Nanobody design against an HTH merR-type protein

The target is an HTH merR-type domain-containing protein from Roseobacteraceae.

Target sequence: MYTIRDATEAFFALDRVPPEKGAALDKTLRNLSQRVYMPPVGRSGRADTYSLETICALRLLHKASLFGLDRWQLEKLAQYLHVADSMAGDQTEKFSGGFRHLPPIEEAVQRVRVGEVFNIGIAMLSDGTIKPFVDWRPLGETEEIAEKGVALLAGAGLQRLPQDAAFILPASRLIGELIEVLDVAD

Starting nanobody, numbered sequentially like the target: QVQLQESGGGLVQAGGSLRLSCAASGTILSLYVTGWYRQAPGKERELVAGIDDDGRINYADSVKGRFTISRDNAKNTVYLQMNSLKPEDTAVYYCAVILVIYGPRGRAYVYWGQGTQVTVSS

Folding the sequences together gives this model.
């Protein structure tokens, strides 16, 4: 369980923030945590505590904020990271087959722990619609299946808006670095 | 595991109607692109109708104005209402759930139902 202070200390070290800017970093992270979906899991004294996964999401959201993503883009990404495609009370084993069985940030942490490399980002469609994404291979899927799916969409006339832009974070590296720092601090 | 179960197929006279249903388990349909495809003997599988996670709908030109796709999120079910059926609509109809991965490495992953036969007699 982690506080925003714990995240501040970790990010401070990882980004080699000058000592005089540490209070500004802490204020920035506290403001961000109140503006986007970041579900707490408990309290430590008067401070909310968060899962490792939610602190990893904060890492990604903070980088996105520094790049200049606006409030709505950040909120869309935050909700995406914390929402699974499972129903309330479902077991993960009931959703095998490659779709989002877990909240994307939980699956991201699991994949980092087994050494996978991946990105997380936001695409903008031609009408301005924002689509958060991960680019890892779904569990149980192969590259051959993915190519067949793309060809099916392209050749079958299913209408999709083109993608005009994407913002991409090297999520496996950012998460992996953060986990290493947080595990040592324990 | 994702499972898709089609129902509602059968034999119908030209000009008649059928309603196909696809009930899903192991996934939430409204989060993904879902749709209906069909395959006639000796032909490639082709799109009939699709609905994406934002509710945007697409139809094959051959069925526009005759077929209607809809989704009931509470029942986790997608439907295909087929009106003014023609003999050339005879095919096995498949439900599909498609995970679209956005970004520069754009990908799609497809899960298929087992199919339901639709036969339109002249």
């Amino acid at each position: 369980m982690y506080t925003i202070r714990d995240a501040t200390e970790a990010f401070f070290a990882l980004d080699r923030v000058p000592p005089e800017k540490g209070a500004a970093l802490d204020k920035t992270l506290r403001n961000l945590s109140q503006r986007v979906y970041m579900p707490p899991v408990g309290r430590s004294g008067r401070a909310d505590t968060y899962s490792l996964e939610t602190i990893c999401a904060l890492r990604l959201l903070h980088k996105a904020s520094l790049f200049g993503l606006d409030r709505w883009q950040l909120e869309k990404l935050a909700q995406y990271l914390h929402v699974a495609d499972s129903m309330a009370g479902d077991q993960t084993e009931k959703f095998s087959g490659g779709f989002r069985h877990l909240p994307p940030i939980e699956e991201a942490v699991q994949r980092v722990r087994v050494g996978e490399v991946f990105n997380i980002g936001i695409a903008m469609l031609s009408d301005g619609t924002i689509k958060p994404f991960v680019d890892w291979r779904p569990l149980g899927e192969t590259e051959e299946i993915a190519e067949k799916g793309v060809a099916l969409l392209a050749g079958a006339g299913l209408q999709r808006l083109p993608q005009d832009a994407a913002f991409i974070l090297p999520a496996s590296r950012l998460i992996g670095e953060l986990i290493e720092v947080l595990d040592v601090a324990d | 595991q994702v499972q898709l179960q089609e129902s509602g197929g059968g034999l119908v006279q030209a000009g008649g109607s059928l309603r196909l249903s696809c009930a899903a388990s192991g996934t939430i349909l409204s989060l993904y692109v879902t749709g209906w495809y069909r395959q006639a003997p000796g032909k490639e599988r082709e799109l009939v109708a699709g609905i994406d996670d934002d509710g945007r709908i697409n139809y094959a030109d051959s069925v526009k104005g005759r077929f209607t796709i809809s989704r009931d999120n509470a029942k986790n079910t997608v439907y295909l209402q087929m009106n003014s059926l023609k003999p050339e609509d005879t095919a096995v109809y498949y439900c599909a759930v498609i995970l679209v991965i956005y970004g520069p490495r754009g990908r799609a992953y497809v899960y298929w139902g087992q199919g339901t036969q639709v036969t339109v007699s002249s």

All structures and binding effects here are computed by a model, not measured.

1. What does R107N + Y109V do in the binder's CDR3? R107 forms a salt bridge with target E143, touches A146 and sits near the like-charged R137, while Y109 rests against target P138, E141 and A146. Result: The design ranks far worse than the start. The model cannot place it reliably, perhaps because the salt bridge, the aromatic surface or both are missing.

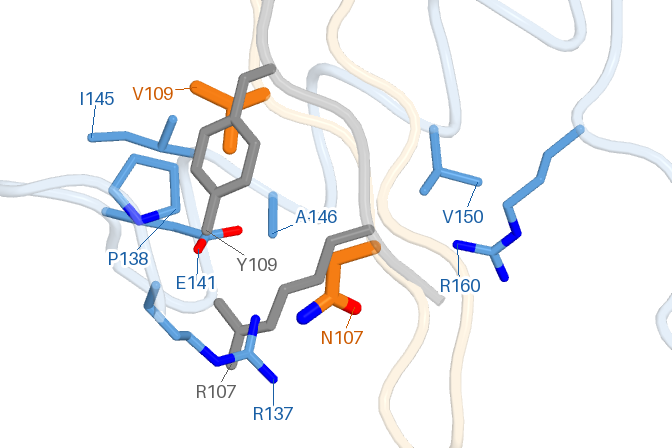
R107N + Y109V, with old side chains in gray, new ones in orange and target residues, including R137, P138, E141 and A146, in blue. Dashes in these pictures mark polar contacts in a single prediction; the text follows the consensus of the predictions, so the two can differ.

2. Can two binder glycines take side chains, as in G26F + G103K? G26 in CDR1 grazes target F95, and the backbone of G103 in CDR3 hydrogen-bonds to target Q163. Result: The pair is predicted to be very harmful. No dependable pose emerges; either site may lack room or need glycine's flexibility.

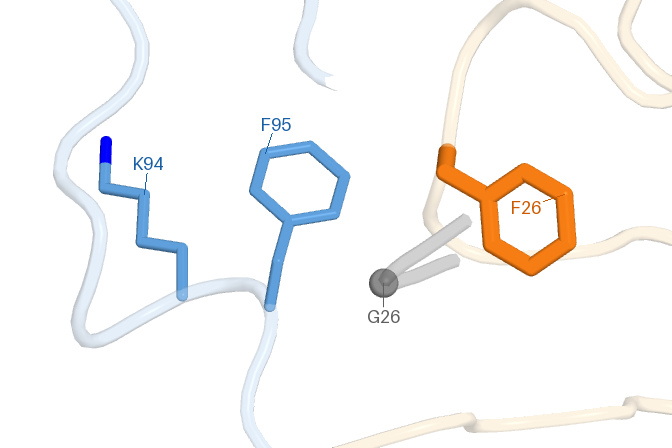
G26F, overlaid on the incumbent's pose, beside target K94 and F95.

3. How does R56H fare in CDR2? The arginine pairs with target D127 and hydrogen-bonds to T129, but lies near the positive K131. Result: The ranking is about the same, and the start remains the incumbent. Histidine holds no steady contact, so relief from repulsion may offset the lost attraction.

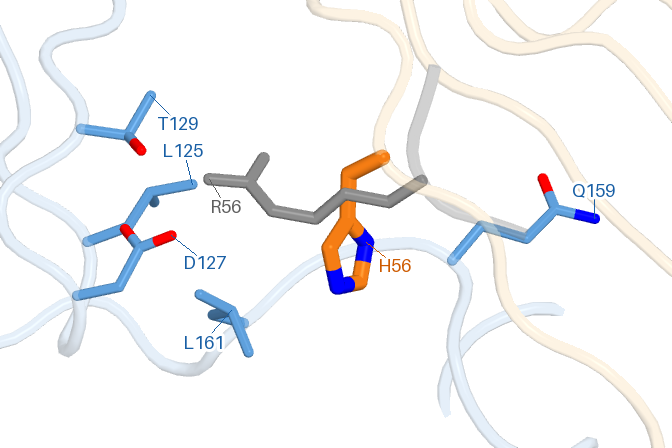
R56H near target L125, D127 and T129.

4. What follows from L99E + G106A in CDR3? Binder L99 leans on target F99, and G106 brushes target V150. Result: The mutations are predicted to be harmless, but are not kept. Glutamate still touches target F99 and hydrogen-bonds to its backbone, possibly balancing a lost bond between binder Y111 and target E141.

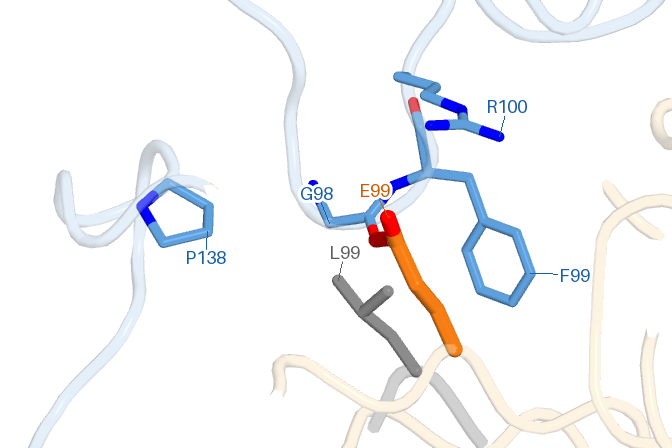
L99E among target G98, F99, R100 and P138.

5. What happens with I28N + L31F in CDR1? I28 lies along target loop residues D85, S86 and M87, while L31 touches D85. Result: The modelled interface improves, making this the incumbent. The N28 backbone hydrogen-bonds to target D85, and F31 spreads across target V83, A84, D85 and R100. A closer fit to this loop may explain the gain, though neither mutation is tested alone.

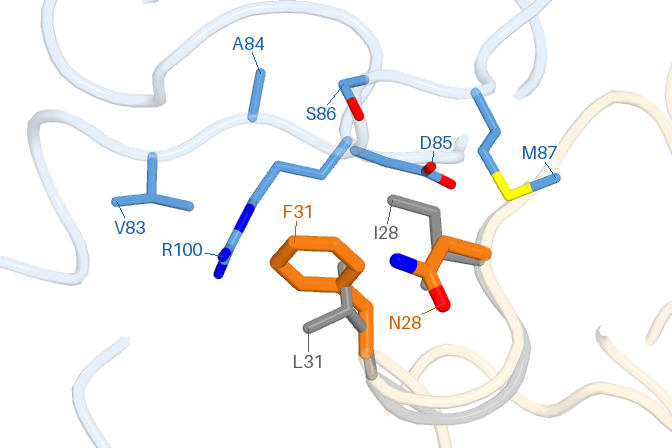
I28N + L31F beside target V83 through M87 and R100.

6. How does the incumbent respond to N58Q + P104V? N58 in CDR2 hydrogen-bonds to the backbone of target A156, and P104 in CDR3 sits against target I168. Result: This design ranks far worse. Q58 trades the hydrogen bond for contact with target L158, and V104 scarcely reaches I168. The longer amide may fit poorly, or CDR3 may need proline's shape.

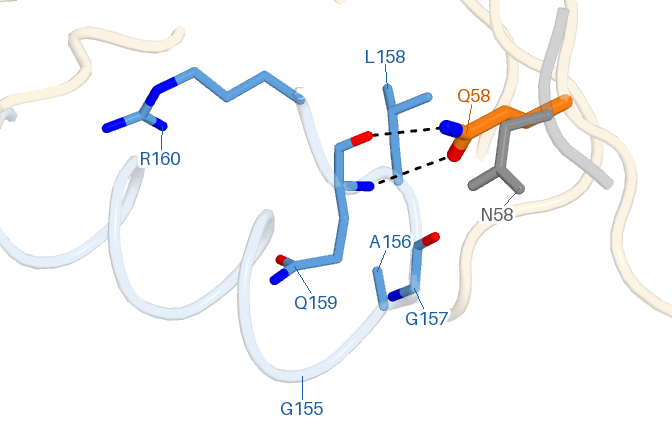
N58Q alongside target G155 through R160.

7. What is the effect of R105K in CDR3, where arginine forms a salt bridge with target D135? Result: The modelled interface holds level, and the incumbent stays. Lysine finds no lasting partner, which suggests that this salt bridge contributes little.

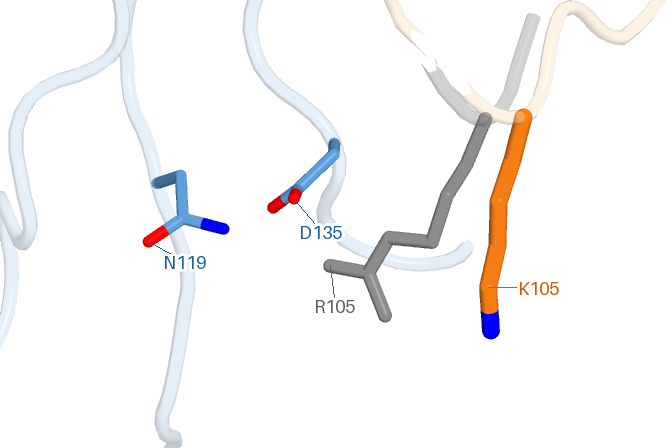
R105K near target N119 and D135.

8. What comes of D54E + G103N? D54 in CDR2 pairs with target K131, and G103 in CDR3 bonds through its backbone to target Q163. Result: The modelled interface deteriorates sharply. Both interactions survive, and N103 adds contacts with target F133, D135 and R160, so the contacts do not explain the drop. Together with design 2, this hints at a need for glycine at 103, although both designs carry a second mutation.

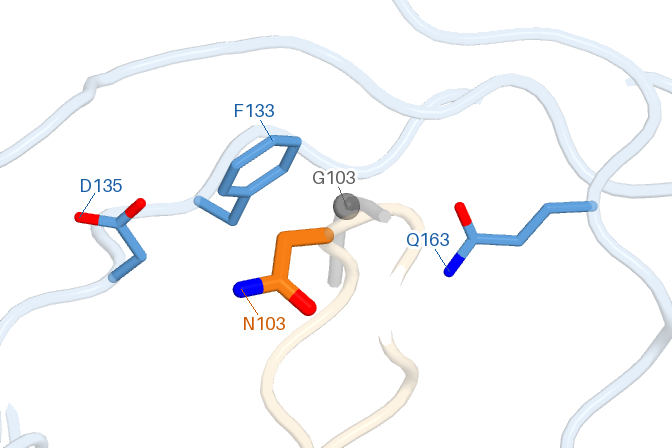
G103N with target F133, D135 and Q163.

9. How does T27R + I98W compare? T27 in CDR1 hydrogen-bonds to target D85, and I98 in CDR3 touches L153 on a target helix. Result: It ranks about level with the incumbent and is set aside. R27 reaches target F99 and H101, while W98 covers target L152, L153 and L158. Small losses, including binder N28's contact with target M87, may cancel these gains.

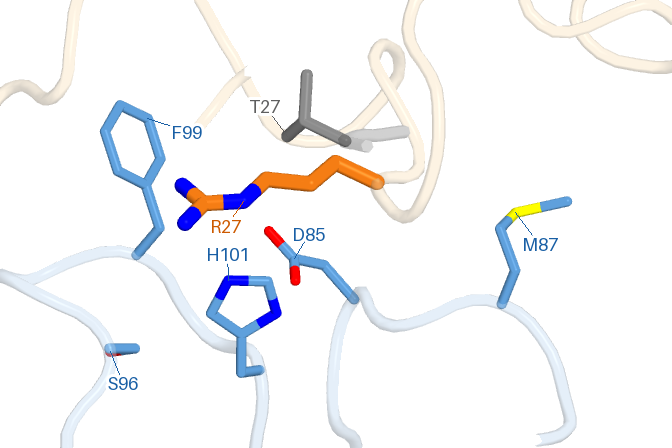
T27R near target D85, F99 and H101.

10. What does I98D + V100Y do where both CDR3 residues meet target L153? Result: The prediction is that it does substantial harm. D98 forms a salt bridge with target R160, which Y100 also touches, but the pose shifts and CDR1 loses hydrogen bonds to target D85. A charge beside leucine, a bulky ring at 100, or both may disturb this nonpolar patch.

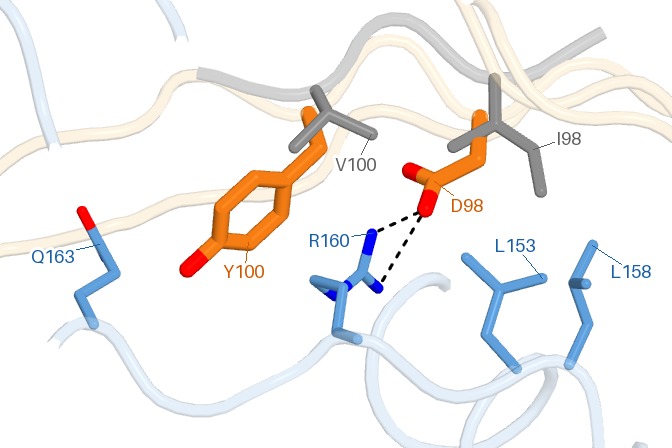
I98D + V100Y with target L153, L158, R160 and Q163.

11. What about F31P + R105K? F31 in CDR1 contacts target V83, A84, D85 and R100, and R105 in CDR3 pairs with target D135. Result: The ranking hardly moves, so the incumbent stands. P31 retains only target D85, and K105 just skims D135. The phenylalanine's broad contact therefore seems dispensable.

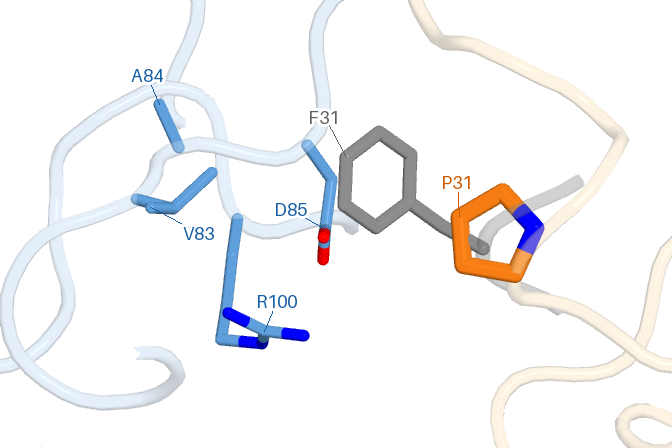
F31P beside target V83, A84, D85 and R100.

12. How does G106P play out in CDR3, where glycine only brushes target V150? Result: The mutation is predicted to be helpful and joins the incumbent. Proline makes only glancing contact with target V150 and Q163, while binder L99 gains contact with target F99 and binder V2 and V97 lose it. Direct contact explains little; proline may stiffen the loop in a suitable shape.

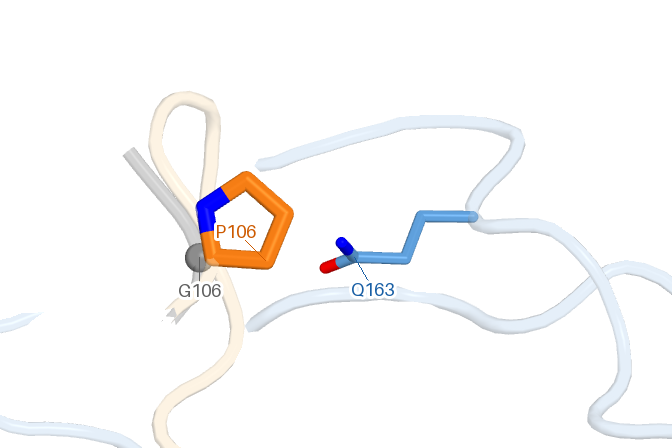
G106P near target Q163.

13. What does N28R change in CDR1? N28 touches target M87 and bonds through its backbone to D85. Result: The modelled interface is about as good as before, and the mutation is not kept. Arginine loses the M87 contact but preserves the backbone bond, which probably depends little on the side chain.

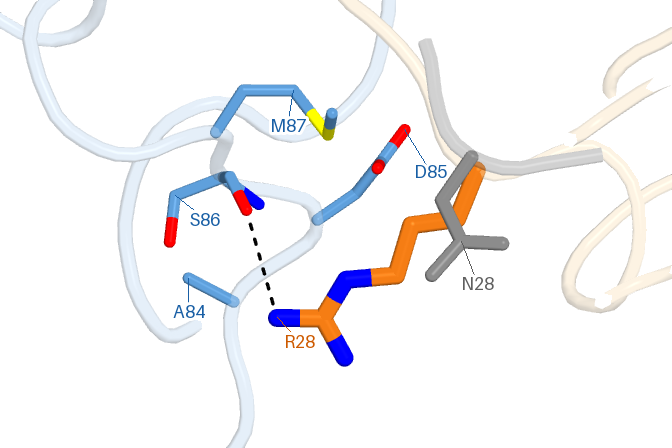
N28R beside target A84, D85, S86 and M87.

14. And N28R + R105S? N28 contacts target D85 and M87, while R105 in CDR3 has no steady partner in the current incumbent. Result: The design ranks better, and both mutations carry forward. R28 bonds backbone to backbone with target D85 and touches M87. S105 has no steady contact, but nearby binder I101 and Y102 gain contacts with target D135 and A123, respectively. Since N28R alone is neutral, serine appears to make the difference, alone or with R28, perhaps by letting CDR3 resettle.

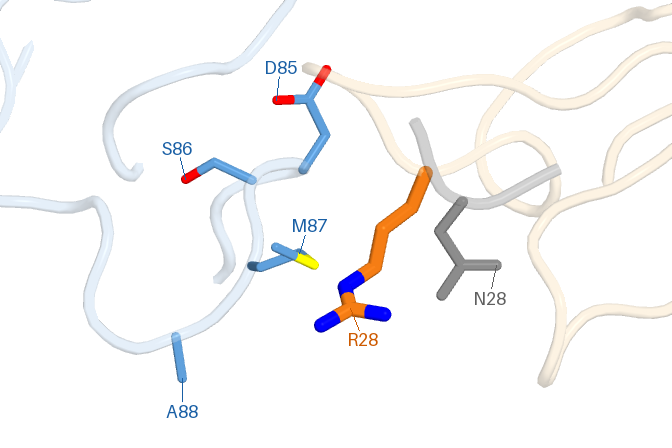
N28R beside target D85, S86, M87 and A88.

15. Where does R28N + R56K lead? R28 in CDR1 contacts target D85 and M87; R56 in CDR2 pairs with target D127 and touches L158. Result: The pair is predicted to be harmless, leaving the incumbent in place. N28 keeps a backbone bond to target D85, and K56 keeps the salt bridge while bonding to target T129. Both seem to cover the roles of the residues they replace.

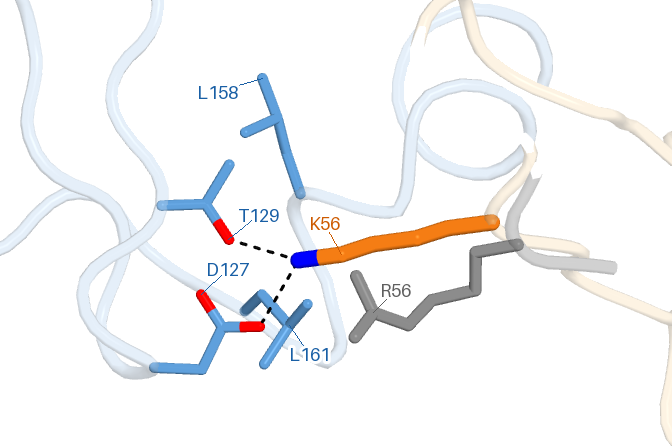
R56K with target D127, T129 and L158.

16. What happens with D54I + V110M? D54 in CDR2 forms a salt bridge with target K131, while V110 in CDR3 bonds backbone to backbone with target E143 and touches L153. Result: The modelled interface deteriorates greatly. The pose shifts, I54 has no steady partner, and M110 meets target G149 and L152 without the backbone bond. The lost charge pair, the longer side chain at 110, or both could be responsible.

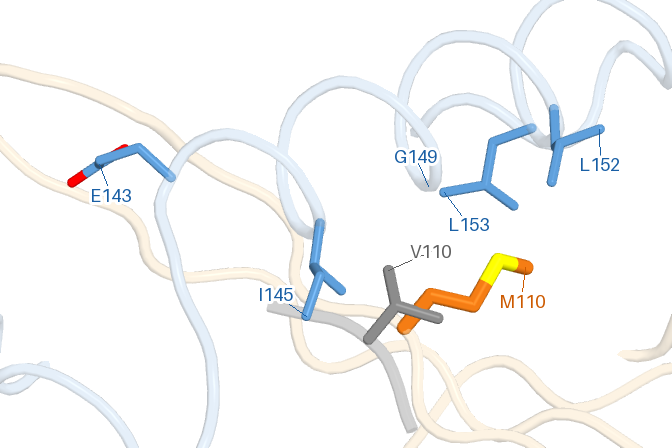
V110M among target E143, G149, L152 and L153.

Design 14 is the best overall. It carries I28R + L31F + R105S + G106P relative to the start, ranks far better than it, and has a confidently predicted interface.

Final sequence: QVQLQESGGGLVQAGGSLRLSCAASGTRLSFYVTGWYRQAPGKERELVAGIDDDGRINYADSVKGRFTISRDNAKNTVYLQMNSLKPEDTAVYYCAVILVIYGPSPRAYVYWGQGTQVTVSS

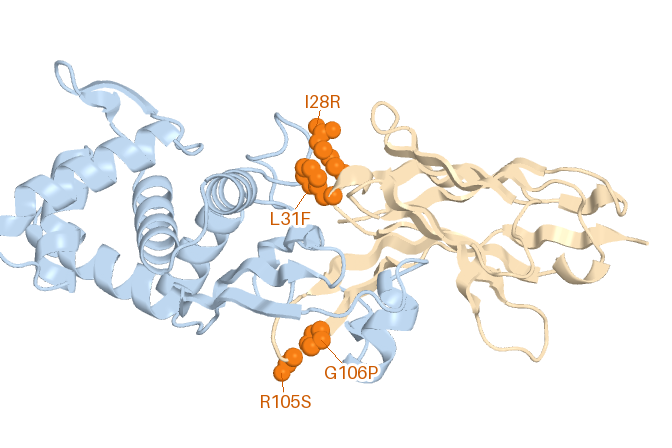
The final complex, with the target in pale blue, the binder in pale orange and side chains that differ from the start as orange spheres.

What does this target want? The predictions favor nonpolar binder residues at 98 and 100 against target L153 and A154. The best design also keeps aromatic Y102 on the target strands around L125 and F133, and Y32, Y109 and Y111 around target F99, although none of these is tested alone. In CDR2, acidic D53 and D54 face target K131, while position 56 is more forgiving. CDR1 hydrogen-bonds to target D85, with asparagine or arginine suiting position 28.

In CDR3, the predictions favor G103, P104, S105 and P106, apparently for loop shape as well as contact, and backbone bonds from A108 and V110 to target I145 and E143. They warn against replacing G103 or D54, and against R107N + Y109V, N58Q + P104V and I98D + V100Y, though each warning rests on paired mutations. Extra contacts alone do not ensure a better modelled interface.